# Designing a minibinder for a Clostridium estertheticum restriction endonuclease

The target is a restriction endonuclease from Clostridium estertheticum, possibly a single domain of it.

Target sequence: MTGIEFEIFIEKLFQCLGYTTVITKASGDQGVDLIIVKNNYKIGVQAKCYSNKVSNSAIQEVVAGRKYYKCDKVMVVTNNFFTKSAVELAKVNDVTLWNRETLNKKIKEIF

Starting minibinder: QSDEVDEEEIRRGRRRNRRRARKVVKKRLAALGDGDEETVEKYARATRFGADLLFTLAVRKKRGVSISRKDINKVWNFIFNNPFPIALQ

Here is the predicted structure of the unmutated complex.
Amino acid sequence: MTGIEFEIFIEKLFQCLGYTTVITKASGDQGVDLIIVKNNYKIGVQAKCYSNKVSNSAIQEVVAGRKYYKCDKVMVVTNNFFTKSAVELAKVNDVTLWNRETLNKKIKEIF
Amino acid sequence: QSDEVDEEEIRRGRRRNRRRARKVVKKRLAALGDGDEETVEKYARATRFGADLLFTLAVRKKRGVSISRKDINKVWNFIFNNPFPIALQ
């Protein structure tokens, strides 16, 4: 699994939620795994399937990717949780975070 | 007759998922020098499992068809390695 399977699942999830999706070139290059679009609003998405909490390094990566891919906003999605420092860094950089609980809620919206 | 329409939509969606999974798998395998069609198809089947399941259930829910606990648990087990929590029902 887990990275490719997780990315494909997350892509489908956003499509079910009404987004158009574009997968970036090589995986994780420039900190964004896929770009989702709705009403011409572009969001760069990094998908993290980890056995451990996602650290602030993921936030740093996706912030860099925002500029590179010219996204209006960026987010990090995980089936786990974020460290406290990752949450704090995301707040100051306007990065949307979806942890396990948020992901659960979003999947339930489909059902 | 509505069951036939649902099944066709599901088949079309699964074909799209297969094409997408094959594209991603081909890119990854080409980087490793392993790009034969049999290997690509094997990994594409595994790669699209969760997306196919999610899409099938989404189509049925949109059409008002009830979704079994067994099918919901398959989605949760895939993404979270846990059955759907009873407390979140």

All structures and effects on binding described here are computational predictions, not measurements.

## Contacts from the first and third helices

The first variant carries p.Phe78Met in the binder's third helix, where Phe78 packs against target Phe9. The mutation is predicted to weaken binding, so the starting design remains the parent, the best design so far. Met78 lies against target Met1 instead, and binder Ile79 loses contact with target Phe6. A flexible chain probably supports this aromatic patch less well than a ring.

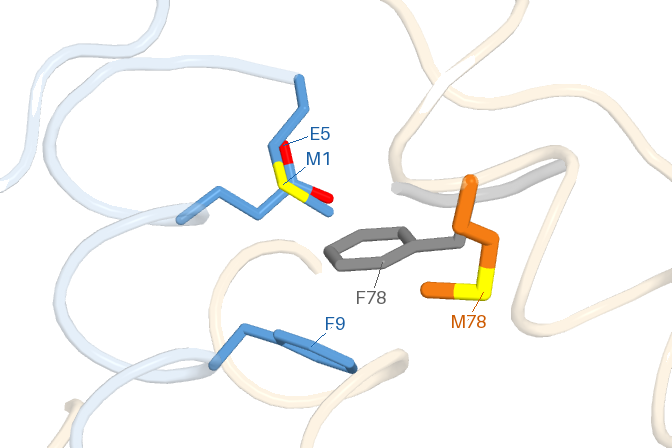
The p.Phe78Met site with target Met1, Glu5 and Phe9, showing the old side chain in gray, the new one in orange and target residues in blue. Only one of the repeated predictions is pictured each time, with dashes for its possible hydrogen bonds; the discussion ignores those that don't recur across predictions.

In the binder's first helix, p.Arg20Lys replaces an arginine that lies against target Glu11 and Ile23 and forms a salt bridge with Glu11. The predicted effect on binding is detrimental. Lys20 keeps the salt bridge but no longer packs on Ile23, which suggests that charge alone is not enough here.

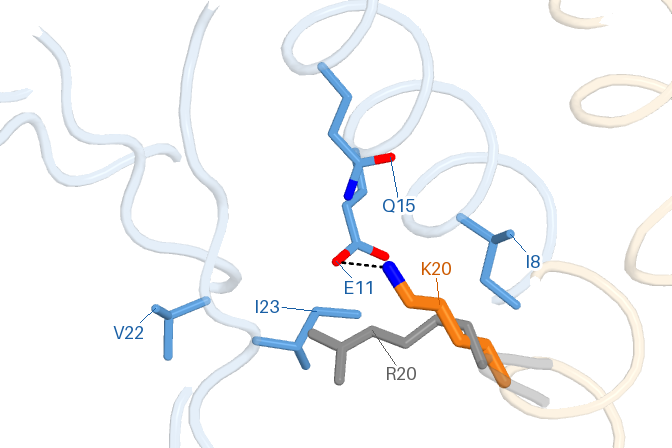
The p.Arg20Lys site with target Glu11, Gln15 and Ile23.

The variant p.Arg20Met/p.Ala51Met/p.Phe78Tyr/p.Phe84Gln alters the same two positions, along with Ala51, which rests on target Lys12, and Phe84, which has no stable partner. As a result, predicted affinity decreases sharply. No reliable binding arrangement emerges, and the loss cannot be assigned to any one mutation.

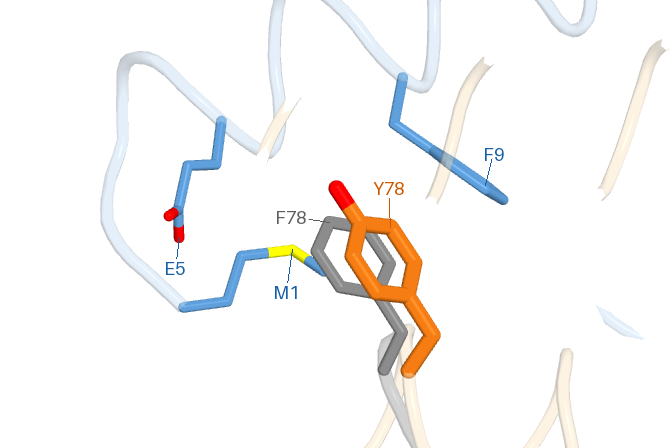
The p.Phe78Tyr site with target Met1, Glu5 and Phe9.

Next comes p.Ile79Phe. Binder Ile79 packs against target Phe6 and Phe9, and its backbone hydrogen-bonds to target Asn79. Once this mutation is made, the binder is expected to grip far more loosely than the parent does. Its position on the target becomes uncertain, perhaps because a rigid ring cannot fit the space that suits a branched isoleucine.

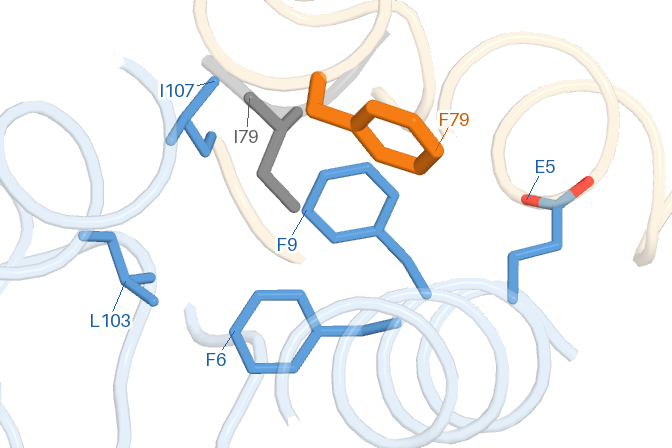
The p.Ile79Phe site with target Phe6, Phe9, Leu103 and Ile107.

## The second helix and the binder's C-terminal region

The mutation p.Thr47Ala falls in the binder's second helix, where Thr47 packs on target Ile4 and Ile8. It improves predicted binding, and this variant becomes the parent. Ala47 only grazes target Ile4, Glu5 and Ile8, and binder Val24 loses its contact with Ile8, so added packing does not explain the gain. Alanine favors a helix more than threonine does, and its small size may let the two proteins settle together more easily.

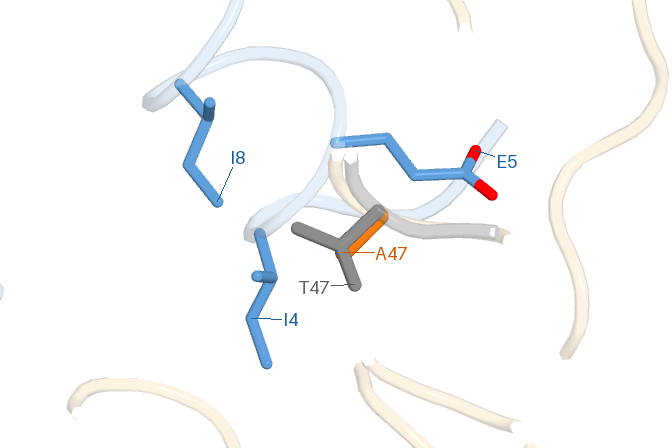
The p.Thr47Ala site with target Ile4, Glu5 and Ile8.

One position earlier, p.Ala46Ser replaces an alanine that just reaches target Glu5. The computed effect on binding is neutral, and the parent is kept. Ser46 forms a hydrogen bond to Glu5, but such a bond may do little more than replace those both groups could make with water.

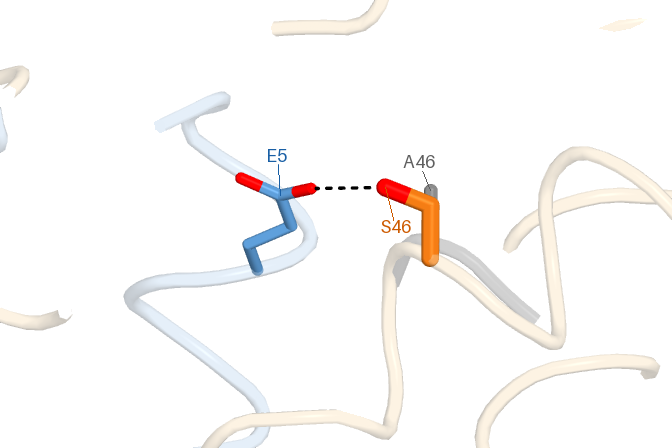
The p.Ala46Ser site with target Glu5.

The variant p.Ala47Leu/p.Phe78Met/p.Ile79Leu/p.Pro85Glu spans several helices. In the parent, Ala47 skims target Ile4, Glu5 and Ile8, Phe78 and Ile79 share target Met1 and Phe9, Ile79 also meets target Phe6, and Pro85 brushes target Thr2. With these mutations, predicted affinity falls steeply, and no dependable complex is modelled. Met78 is already unfavorable alone and Leu47 may crowd the target, but their shares cannot be separated.

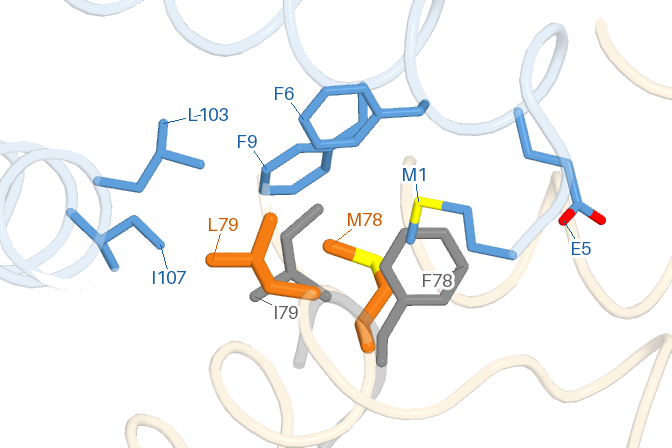
The p.Ile79Leu and p.Phe78Met sites with target Met1, Phe6, Phe9 and Ile107.

In the binder's fourth helix, p.Ile86Ser changes a residue with no lasting target contact. The binder is then expected to grip about as tightly as the parent, which is retained. Ser86 makes only glancing contact with target Thr2, consistent with a position at the margin of the interface.

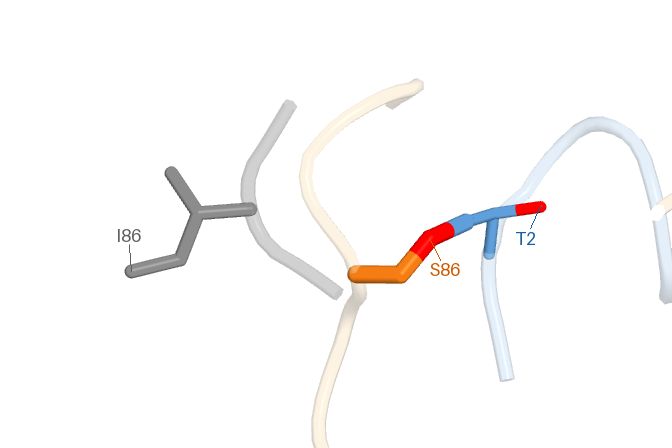
The p.Ile86Ser site with target Thr2.

## Around target Phe9 and Lys12

The variant p.Arg20Ile/p.Ala46Val/p.Gly50Asp/p.Ala51Arg replaces the arginine on target Glu11 and Ile23 and three small residues of the second helix. Ala46 lightly touches target Glu5, Gly50 grazes target Phe9, and Ala51 packs on target Ile8 and Lys12. The combination greatly weakens predicted binding, leaving no credible arrangement. Aspartate beside a nonpolar ring and arginine beside a lysine are both plausible liabilities, though neither is tested alone.

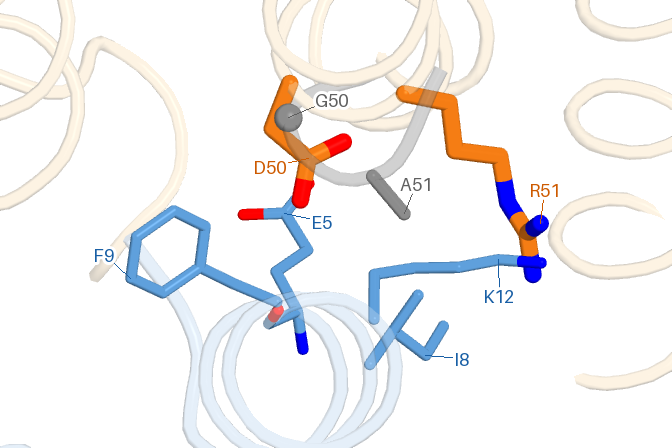
The p.Ala51Arg and p.Gly50Asp sites with target Glu5, Ile8, Phe9 and Lys12.

By itself, p.Gly50Ser adds a small side chain where the binder's glycine lies close to target Phe9. Its predicted effect on binding is detrimental. Ser50 packs on Phe9, but binder Val75, Phe78 and Ile79 lose their contacts with target Phe111, Phe9 and Phe6, respectively. Glycine apparently leaves room that the third helix needs to seat against these rings.

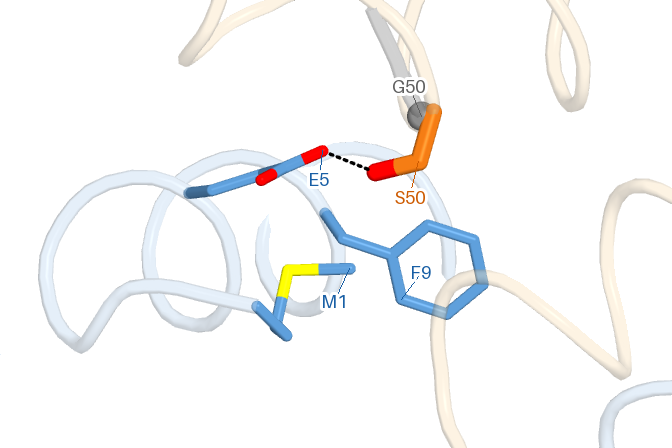
The p.Gly50Ser site with target Met1, Glu5 and Phe9.

Farther along the second helix, p.Phe55Lys replaces a ring that lies against target Lys12. As a result, predicted affinity decreases greatly. Lys55 still touches Lys12, and binder Val75 gains a contact with target Ile107. The likely cost is chemical: an aromatic face suits the hydrocarbon stem and positive tip of a lysine, whereas another lysine brings a like charge.

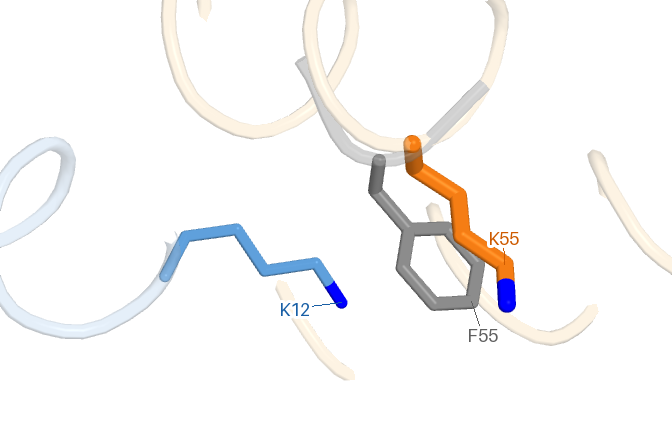
The p.Phe55Lys site with target Lys12.

The variant p.Ala46Ser/p.Lys61Met/p.Ile72Tyr/p.Phe78Trp involves both ends of the target chain. Binder Ala46 borders target Glu5, and Phe78 covers target Met1 and Phe9. Binder Lys61 and Ile72 pack on target Phe111, with Lys61 also hydrogen-bonding to its backbone. Once these mutations are made, the binder is predicted to grip more loosely than the parent.

Met61 keeps the packing but loses the hydrogen bond. Tyr72 adds contacts with target Asn104 and Lys108, and Trp78 trades Met1 for Glu5, while binder Val75 and Ile79 lose Phe111 and Met1, respectively. Ser46 again bonds to Glu5 and is neutral alone, so the cause probably lies among the other three mutations.

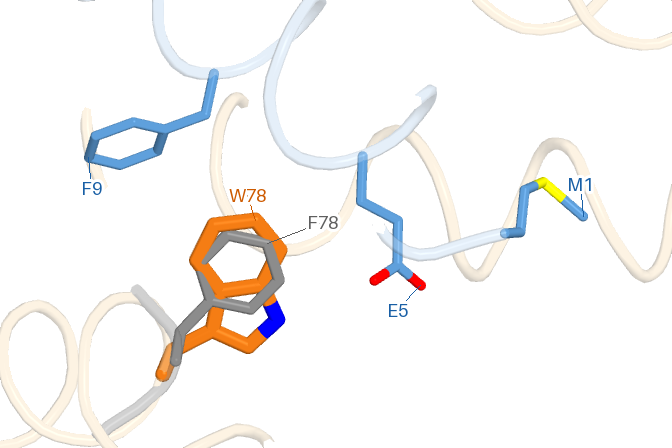
The p.Phe78Trp site with target Met1, Glu5 and Phe9.

The mutation p.Leu54Lys lies in the binder's second helix, where Leu54 nestles against target Phe9, Lys12 and Leu13. It severely weakens predicted binding, and the binder cannot be placed with confidence. Putting a charge into this largely nonpolar site, next to a target lysine, is probably costly.

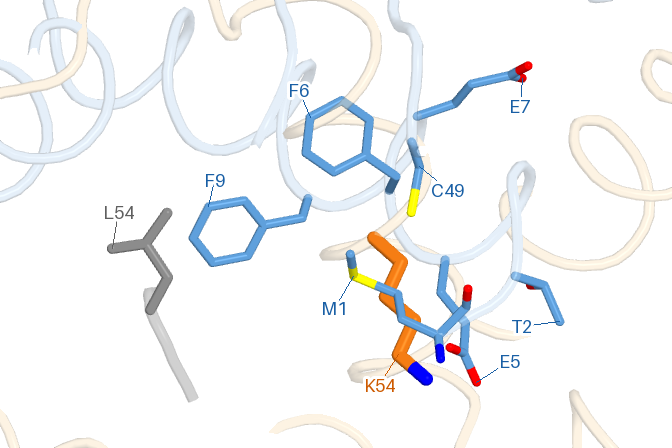
The p.Leu54Lys variant laid onto the parent's pose, with target residues including Glu5, Phe6 and Phe9.

In p.Asn17Glu/p.Trp76Ser/p.Ile79Met/p.Pro83Met, the first two residues replaced make hydrogen bonds, Asn17 to target Lys12 and Trp76 to target Asn104. Trp76 also packs on Asn104 and target Lys108, Ile79 sits on target Met1, Phe6 and Phe9, and Pro83 grazes Met1. The predicted effect on binding is strongly detrimental, with no trustworthy pose. Lost packing from the third helix could contribute, but the mutations cannot be judged separately.

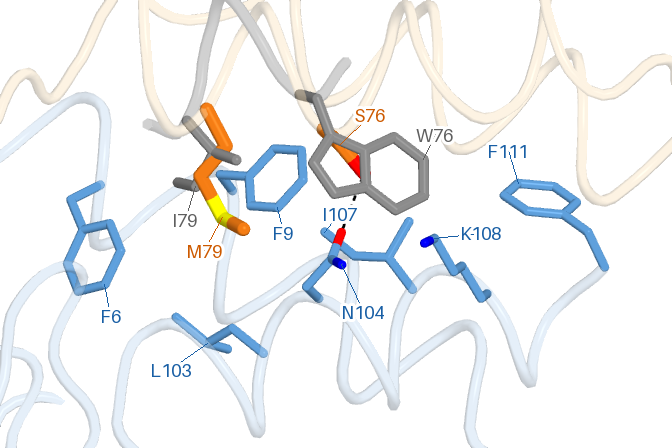
The p.Ile79Met and p.Trp76Ser sites with target Phe6, Phe9, Asn104 and Lys108.

## The first helix and neighboring contacts

The single mutation p.Asn17Tyr replaces the binder amide that hydrogen-bonds to target Lys12. As a result, predicted affinity drops sharply, and the complex is no longer well defined. Although a ring suits Lys12 from binder position 55, position 17 may have room only for a compact polar partner.

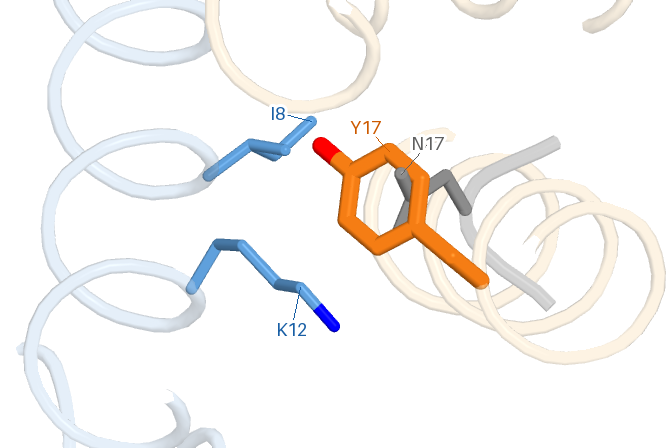
The p.Asn17Tyr site with target Ile8 and Lys12.

With p.Arg20Val, a short nonpolar residue replaces the arginine that packs on target Glu11 and Ile23 and pairs with the glutamate's charge. The binder is now expected to grip more tightly than the parent, and this variant takes its place. Val20 keeps both packing contacts. Meanwhile binder Arg16 takes over the salt bridge to Glu11 and hydrogen-bonds to target Gln15 and Thr21.

Valine seems to preserve the Ile23 contact that lysine loses, while making way for Arg16. Methionine and isoleucine appear here only alongside other mutations, so their own suitability is unknown.

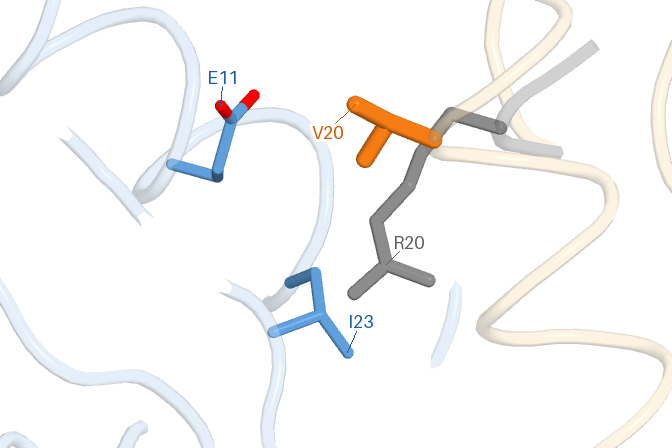
The p.Arg20Val site with target Glu11 and Ile23.

On the neighboring helix, p.Leu54His changes the leucine that now contacts target Phe9, Lys12, Leu13 and Phe111. The mutation is predicted to weaken binding greatly, and no convincing pose results. Histidine, like lysine, is polar, and the two results suggest that this site needs a hydrophobic side chain.

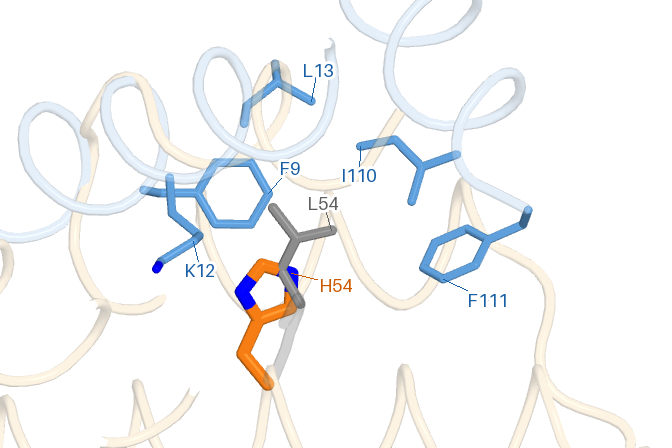
The p.Leu54His variant laid onto the parent's pose, with target Phe9, Lys12, Leu13, Ile110 and Phe111.

In the first helix, p.Gly13Phe puts a ring where the binder's glycine makes only faint contact with target Lys12. The computed effect on binding is highly detrimental. Phe13 packs on Lys12, and binder Ala47 and Leu54 gain contacts with target Glu5 and Ile110. However, binder Arg16 loses its bonds to target Glu11, Gln15 and Thr21. The ring probably displaces Arg16 at a cost the new packing cannot repay.

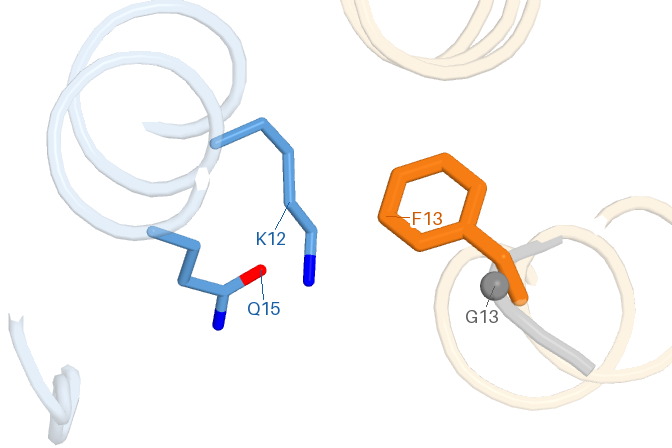
The p.Gly13Phe site with target Lys12 and Gln15.

The variant p.Lys27Tyr/p.Phe55Tyr/p.Trp76Met/p.Ile86Ser changes a residue in each binder helix. Lys27 forms a salt bridge with target Glu7, hydrogen-bonds to the backbone of target Thr24 and packs on target Ala26. Phe55 rests on target Lys12, Trp76 rests on target Asn104, and Ile86 has no steady partner. As a result of these mutations, predicted affinity increases, and all four are carried forward.

Tyr27 lies along target Ile23, Thr24 and Lys25, Tyr55 keeps a ring on Lys12, and Met76 packs on target Ile107 and Lys108. Binder Arg28 gains hydrogen bonds to the backbone of target Thr24 and Asp33, and binder Leu29 reaches target Ile4, although binder Val75 loses target Phe111. Ser86 makes no stable contact and is neutral in the earlier test. The gain therefore probably comes from among the other three, but none is isolated.

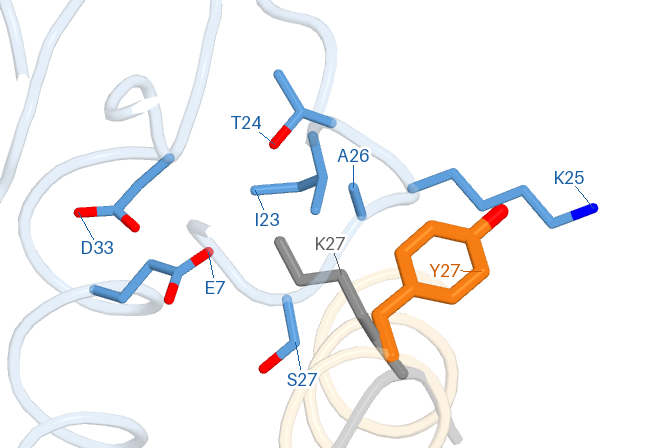
The p.Lys27Tyr site with target Glu7, Ile23, Thr24, Lys25 and Ala26.

## What the target wants from a binder

This last variant is the best overall, with a confidently modelled interface and far better predicted binding than the starting design. It carries p.Arg20Val/p.Lys27Tyr/p.Thr47Ala/p.Phe55Tyr/p.Trp76Met/p.Ile86Ser.

Final sequence: QSDEVDEEEIRRGRRRNRRVARKVVKYRLAALGDGDEETVEKYARAARFGADLLYTLAVRKKRGVSISRKDINKVMNFIFNNPFPSALQ

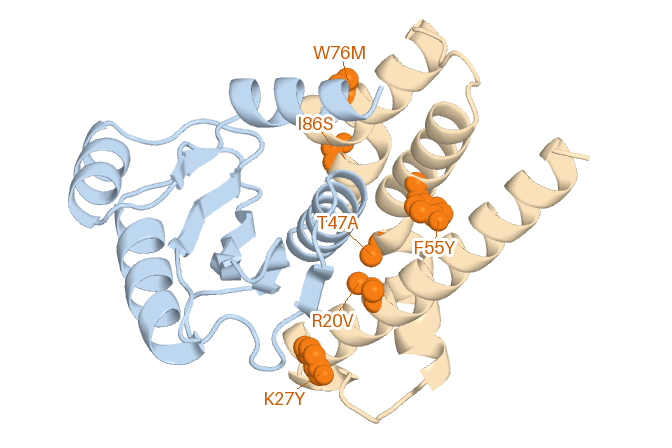
The final complex, with the target in pale blue, the binder in pale orange and side chains that differ from the start as orange spheres.

The predictions favor a closely fitted hydrophobic center over target Phe6, Phe9 and Leu13, supplied by binder Leu54, Phe78 and Ile79. Around it, binder Leu57, Lys61, Ile67 and Ile72 cover target Phe111, while Met76 and Phe80 meet the target helix bearing Ile107. Several of these surrounding residues are never varied, so their role rests on modelled contacts alone.

Small residues are favored where the helices approach closely: glycine at binder positions 13 and 50, and alanine at 47. Target Lys12 is best served by compact, polar Asn17 and an aromatic ring at binder position 55. Toward target Glu11 and Ile23, the predictions favor short, nonpolar Val20, with Arg16 supplying the charge and hydrogen bonds. Binder Tyr27 and Arg28 extend the modelled interface along the adjoining target loop.

The predictions disfavor polar residues at binder position 54, a positive charge at 55, rings at 13, 17 and 79, and methionine in place of the ring at 78. Serine at 46 or 86 makes little difference. A new contact is of doubtful value when it costs the packing or hydrogen bonds of its neighbors.